# Changes to a nanobody at its interface with an ester cyclase

The target was an ester cyclase, or possibly one domain of it. The site was a largely hydrophobic surface formed from helices, strands and loops.

Target sequence: MTATEKNKAVTRRFWEEVFNGRELSLIDELFTTDWVYHGVGGQKIYGLKGLKQFLTDYYTAFPDIQVKVENLIAEGDKVVSHVISHGTHKGELMGIAPTGKQVTVPVICISRFEGDKIVEDWEIIDLFGMLQQLDVIPSPGQK

Starting nanobody (VHH): DVQLVESGGGLVQPGGSLRLSCAASESNDGFAVYAWYRQGPGEQRELVAVIDVVGSTSYADSVKGRFTISRDNAKNMVYLLMSNLRPEDTAVYYCNRLLPGPWGQGTQVTVSS

The site included target residues V40 to Q43, F54 and Y58, the M94 to A97 loop, helical L127, F128 and L131, and the V136 to P138 loop. Numbering is sequential along each chain, with no antibody scheme. All structures and effects on binding were computed, so they are plausible estimates rather than measurements.

## Round 1

L99→F and P100→R, both in CDR3, left predicted affinity about level, and the starting design remained the running best. Leucine had lain against target G41 and Q43, whereas phenylalanine reached the hydrophobic V40, M94 and L127. Arginine, like proline, only grazed target Q43. Binder V33 and L98 gained contacts, but D52 lost its contact with target F128.

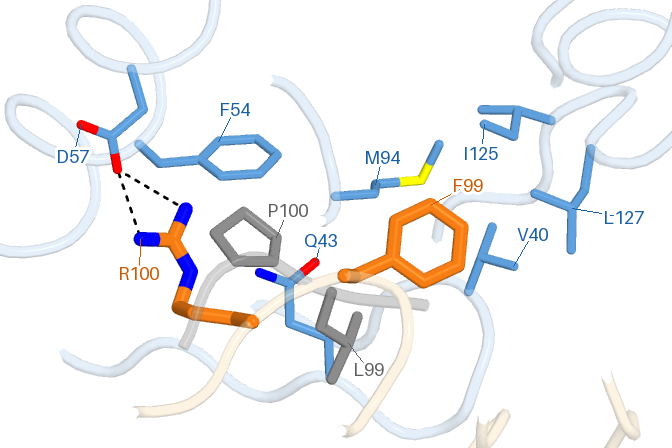
L99→F and P100→R near target V40, Q43, M94 and L127, with old side chains gray, new ones orange and target residues blue. Only one of the repeated predictions is pictured each time, with dashes for its possible hydrogen bonds; some don't hold up in repeat predictions, and the text doesn't count them.

## Round 2

With D29→F in CDR1 and P100→H in CDR3, the nanobody was predicted to bind worse, and both were dropped. The aspartate had made no stable contact, and the proline had only brushed target Q43 and D57. The variant could not be placed reliably, so its contacts offered no explanation.

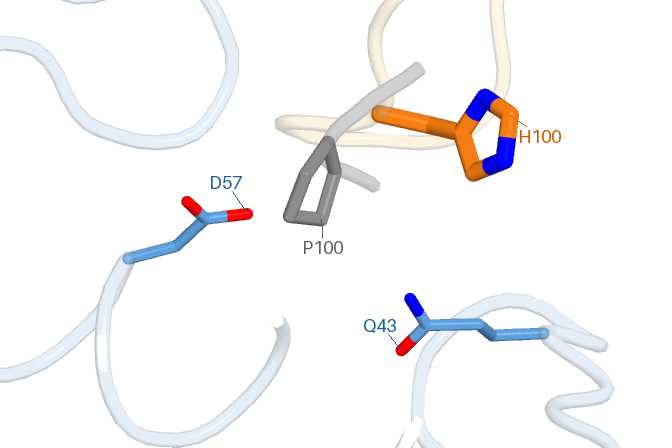
P100→H near target Q43 and D57, with the variant laid onto the earlier design's pose.

## Round 3

L99→F alone raised predicted affinity and entered the running best. Position 99 exchanged target G41 for V40 and M94 while retaining Q43. Binder V33 gained target G41 and binder L98 gained M94, although framework W103 lost G95. The larger ring probably suited the nonpolar valine and methionine. By comparison, P100→R appeared to have cancelled this benefit in round 1.

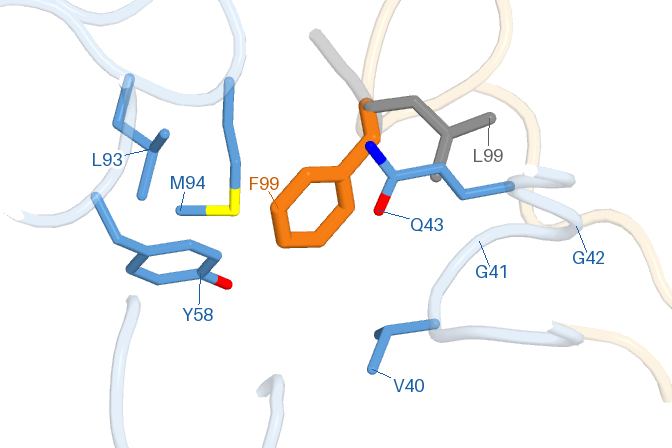
L99→F with target V40, G41, Q43, Y58 and M94.

## Round 4

F31→E in CDR1 made the design more likely to bind, by the model, and was carried forward. Phenylalanine had only skimmed target G41 and G42, whereas glutamate formed a backbone-to-backbone hydrogen bond with G42. Because the bond used no side-chain atoms, the benefit may have come from how the loop sat rather than from the charge.

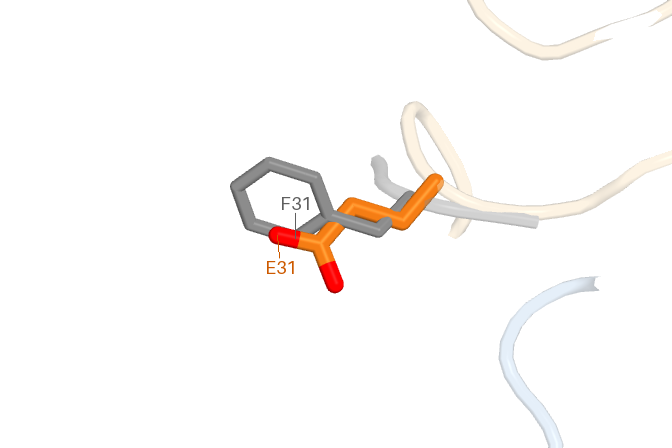
F31→E, with no target residue close enough to be drawn.

## Round 5

The CDR2 changes S58→Q and Y59→L made no clear difference by the score and were not kept. Glutamine preserved serine's contact with target I137 and extended to F128. Leucine, like tyrosine, stayed at the fringe of target I137 and P138. The longer reach at position 58 thus brought no net gain in this pairing.

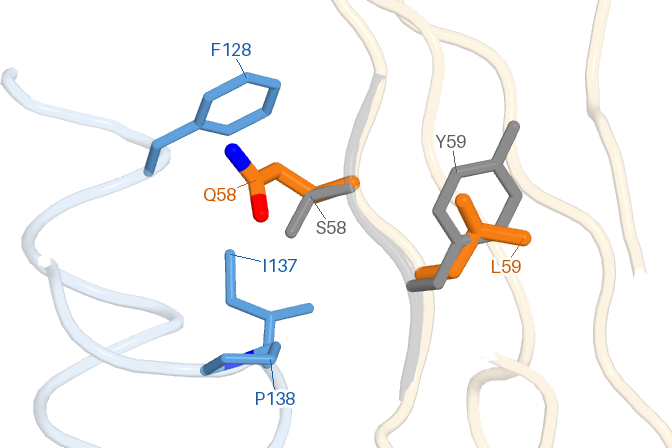
S58→Q and Y59→L with target F128, I137 and P138.

## Round 6

After F99→I and P100→A in CDR3, predicted affinity fell, and the running best stood. Isoleucine still met target V40 and M94 and added Q43, but alanine lost proline's contact with M94. Removing either the aromatic ring or the rigid proline could have loosened the fit, and this round did not separate them.

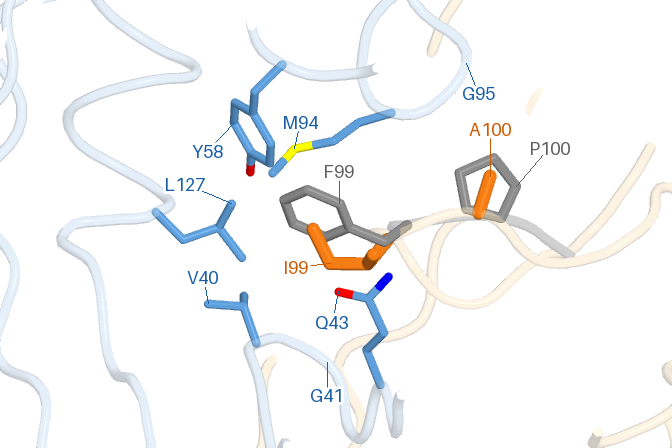
F99→I and P100→A with target V40, Q43 and M94.

## Round 7

With F99→Y, the design was predicted to bind about equally well, so phenylalanine stayed. Tyrosine retained target V40 and M94, added Q43 and Y58, and hydrogen-bonded to that target tyrosine. The new bond may only have repaid the cost of taking a hydroxyl group out of water.

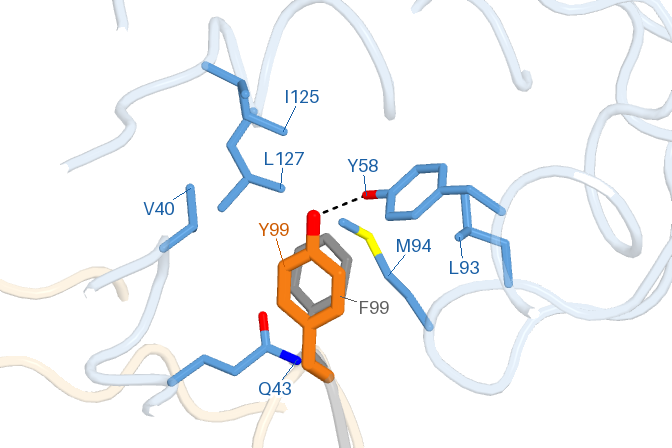
F99→Y with target V40, Q43, Y58 and M94.

## Round 8

Combining V50→T in CDR2 with F99→Y gave a design that was inferior by the score, and it was discarded. Tyrosine repeated its round 7 contacts, and framework Q44 gained target A97, but threonine scarcely reached target F128, against which valine had rested. Since F99→Y alone was neutral, V50→T was the likely cause. Threonine has valine's shape but replaces a methyl with a hydroxyl, presumably a poor match for this hydrophobic surface.

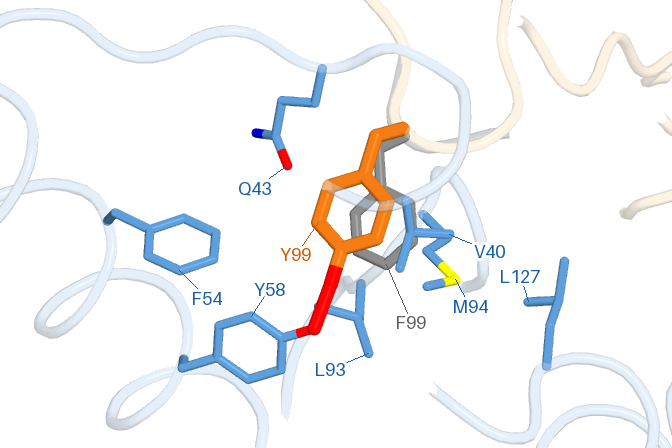
F99→Y with target V40, F54, Y58 and M94.

## Round 9

S56→K in CDR2 and L98→I in CDR3 raised predicted affinity, and both joined the running best. Serine had hardly met target F128, whereas lysine lay against it, plausibly because its long chain and positive charge suit an aromatic ring. Isoleucine kept leucine's partners, target M94 and L127. The gain could not be assigned to either change alone.

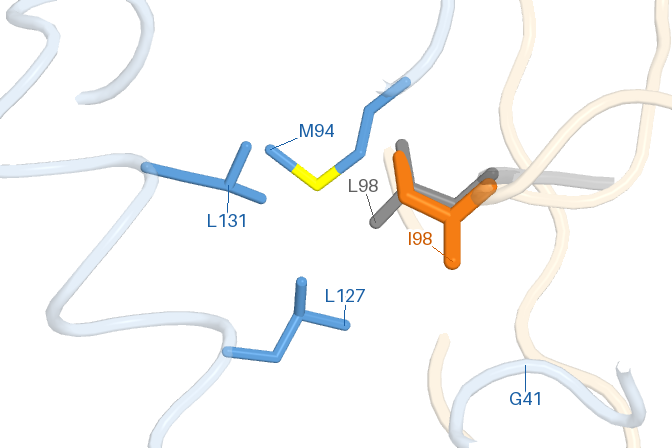
L98→I with target G41, M94, L127 and L131.

## Round 10

The variant carrying T57→I and S58→G in CDR2 and G101→K in CDR3 was predicted to bind better and became the running best. Position 57 remained marginal to target F128, position 101 still had no stable partner, and glycine gave up most of serine's contact with target F128 and I137. Binder D61 gained target P138, while binder L47 lost L131 and binder R97 lost its hydrogen bond to the G42 backbone. These contacts did not readily explain the gain, although glycine may have let CDR2 settle differently.

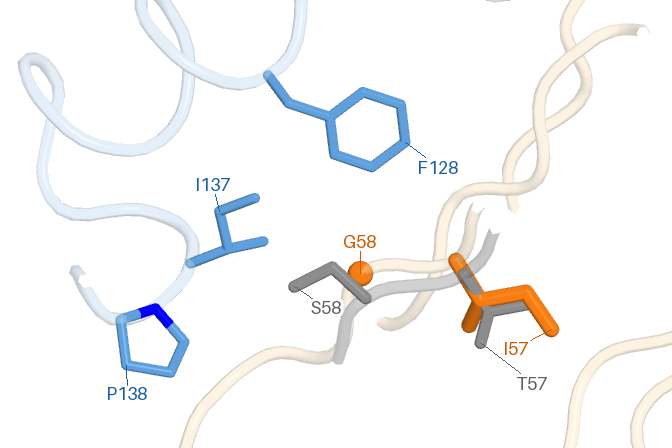
S58→G and T57→I with target F128, I137 and P138.

## Round 11

A32→R in CDR1 and I57→L in CDR2 left the design about as likely to bind, by the model, and neither was retained. Alanine had only grazed target G41 and G42, whereas arginine rested on G42 and hydrogen-bonded to its backbone. Position 57 stayed peripheral. Binder L47 and D61 lost target V136 and P138, respectively, perhaps offsetting the new bond.

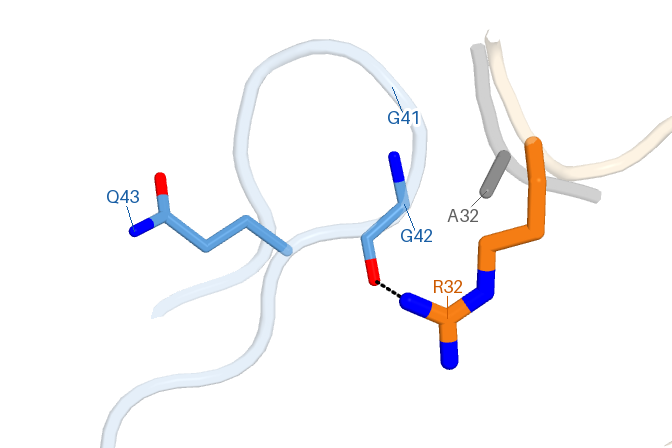
A32→R with target G41, G42 and Q43.

## Round 12

Following I57→E and P100→A, predicted affinity was essentially unchanged, as was the running best. Glutamate, like isoleucine, only brushed target F128, and alanine again lost target M94. Binder K101 formed a salt bridge with target D57, while binder L47 lost target V136. Gains and losses may have balanced, and the proline was dispensable in this setting.

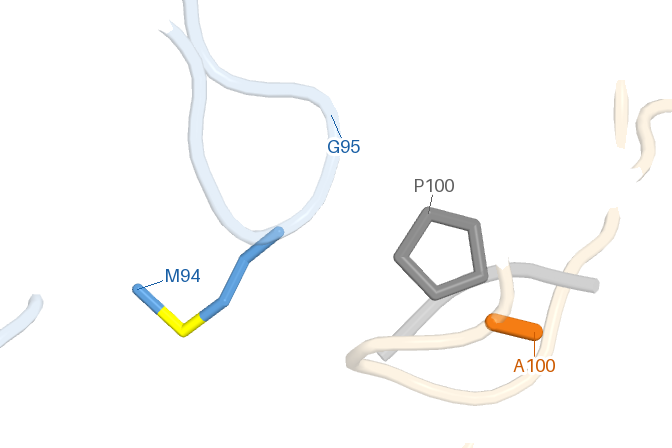
P100→A with target M94 and G95.

## Round 13

G58→Y in CDR2 lowered predicted affinity sharply and was rejected. The tyrosine pressed against target F128 and I137, which glycine had scarcely touched, so added contact accompanied a poorer outcome. Serine and flexible glutamine had been accommodated earlier, suggesting that a bulky, rigid ring crowded this part of the interface or that the loop now depended on glycine's flexibility.

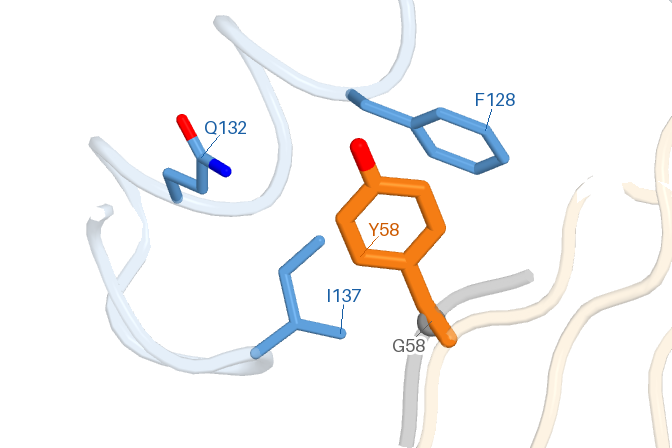
G58→Y with target F128, Q132 and I137.

## Round 14

Together, V33→T in CDR1 and V50→I in CDR2 were superior by the score and were carried forward. Threonine kept valine's backbone hydrogen bond and contact with target G41 but lost L127. Isoleucine held target F128 and also reached L131. Binder I98 gained target G41, and binder D61 lost P138. Better hydrophobic filling at position 50 would agree with round 8, although neither change was tested alone.

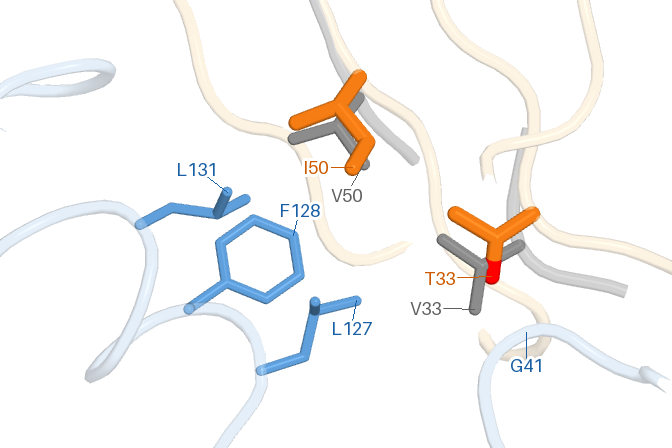
V33→T and V50→I with target G41, L127, F128 and L131.

## Round 15

G58→Y paired with F99→L made the nanobody far less likely to bind, by the model, and the running best was unchanged. The binder shifted on the target, and the tyrosine lay against target I137. Leucine kept target V40 and Q43 but lost target Y58 and M94. Binder I50 and V53 also lost target L131 and G41, respectively. Given round 13, G58→Y could account for the fall, leaving leucine's share uncertain.

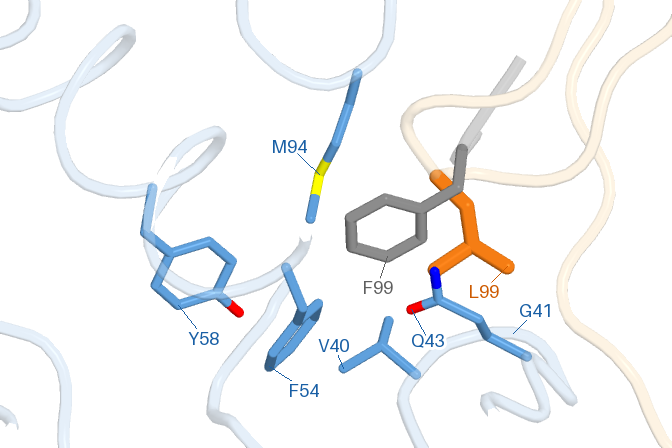
F99→L with target V40, Q43, Y58 and M94.

## Round 16

With D52→M and G58→I in CDR2, the design was predicted to bind far worse, and both were dropped. Aspartate had contacted target F128, with glycine at the edge of F128 and I137. No dependable arrangement emerged for the variant. Branched bulk at position 58 was a plausible cause, but replacing the aspartate may also have mattered.

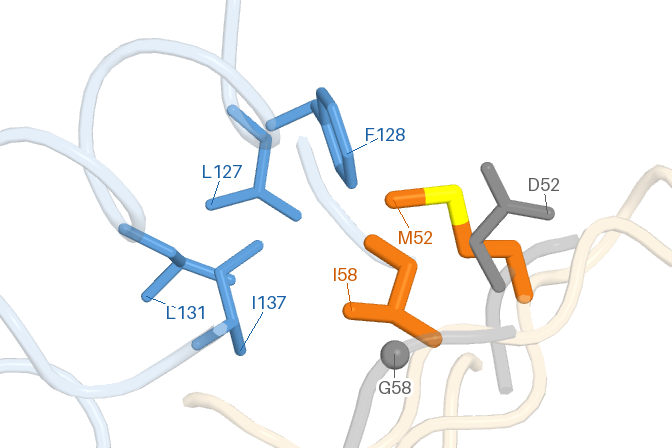
G58→I and D52→M with target L127, F128, L131 and I137.

## Round 17

T33→N in CDR1 lowered predicted affinity, so threonine stayed. Asparagine preserved both the backbone hydrogen bond and the contact with target G41, but binder I98 lost its own contact with that glycine. A β-branched side chain such as threonine or valine may better support the packing between CDR1 and CDR3.

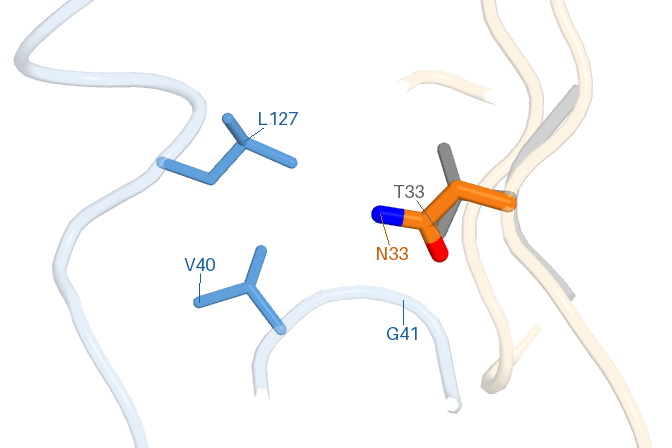
T33→N with target V40, G41 and L127.

## The final design and what the target favored

The best design overall came from round 14 and was predicted to bind far better than the start, with a confidently modelled interface. It carried F31→E, V33→T, V50→I, S56→K, T57→I, S58→G, L98→I, L99→F and G101→K.

Final sequence: DVQLVESGGGLVQPGGSLRLSCAASESNDGEATYAWYRQGPGEQRELVAIIDVVGKIGYADSVKGRFTISRDNAKNMVYLLMSNLRPEDTAVYYCNRIFPKPWGQGTQVTVSS

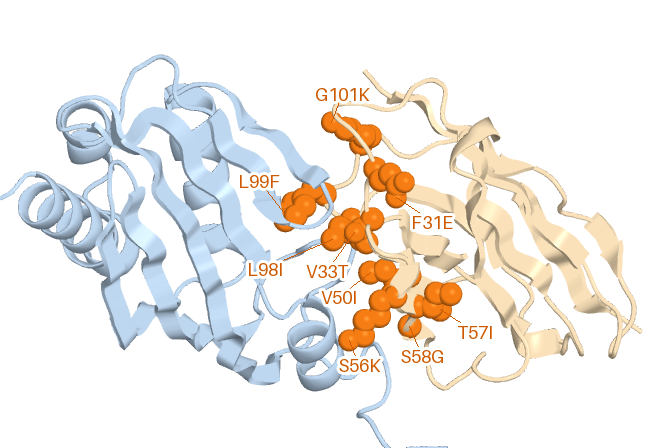
The whole final complex, with the target pale blue, the binder pale orange and side chains that differ from the start as orange spheres.

The predictions favored hydrophobic contact in two areas. In CDR3, an aliphatic residue at 98 covered target G41, M94 and L127, and an aromatic at 99 met target V40, Q43, Y58 and M94, with tyrosine offering no advantage over phenylalanine. In CDR2, nonpolar I50 spanned target F128 and L131, while binder D52 and K56 also bore on F128. Between these areas, a small β-branched residue at 33 suited the backbone hydrogen bond to target G41. Framework Y37 and W103 held the target's M94–G95 loop, and framework L47 met target V136.

The predictions also favored keeping binder position 58 small, with glycine in the best design. They argued most strongly against tyrosine there and, less directly, isoleucine. They also disfavored asparagine at 33 and, judging from paired changes, threonine at 50 and arginine at 100. An added contact or hydrogen bond did not by itself ensure higher predicted affinity.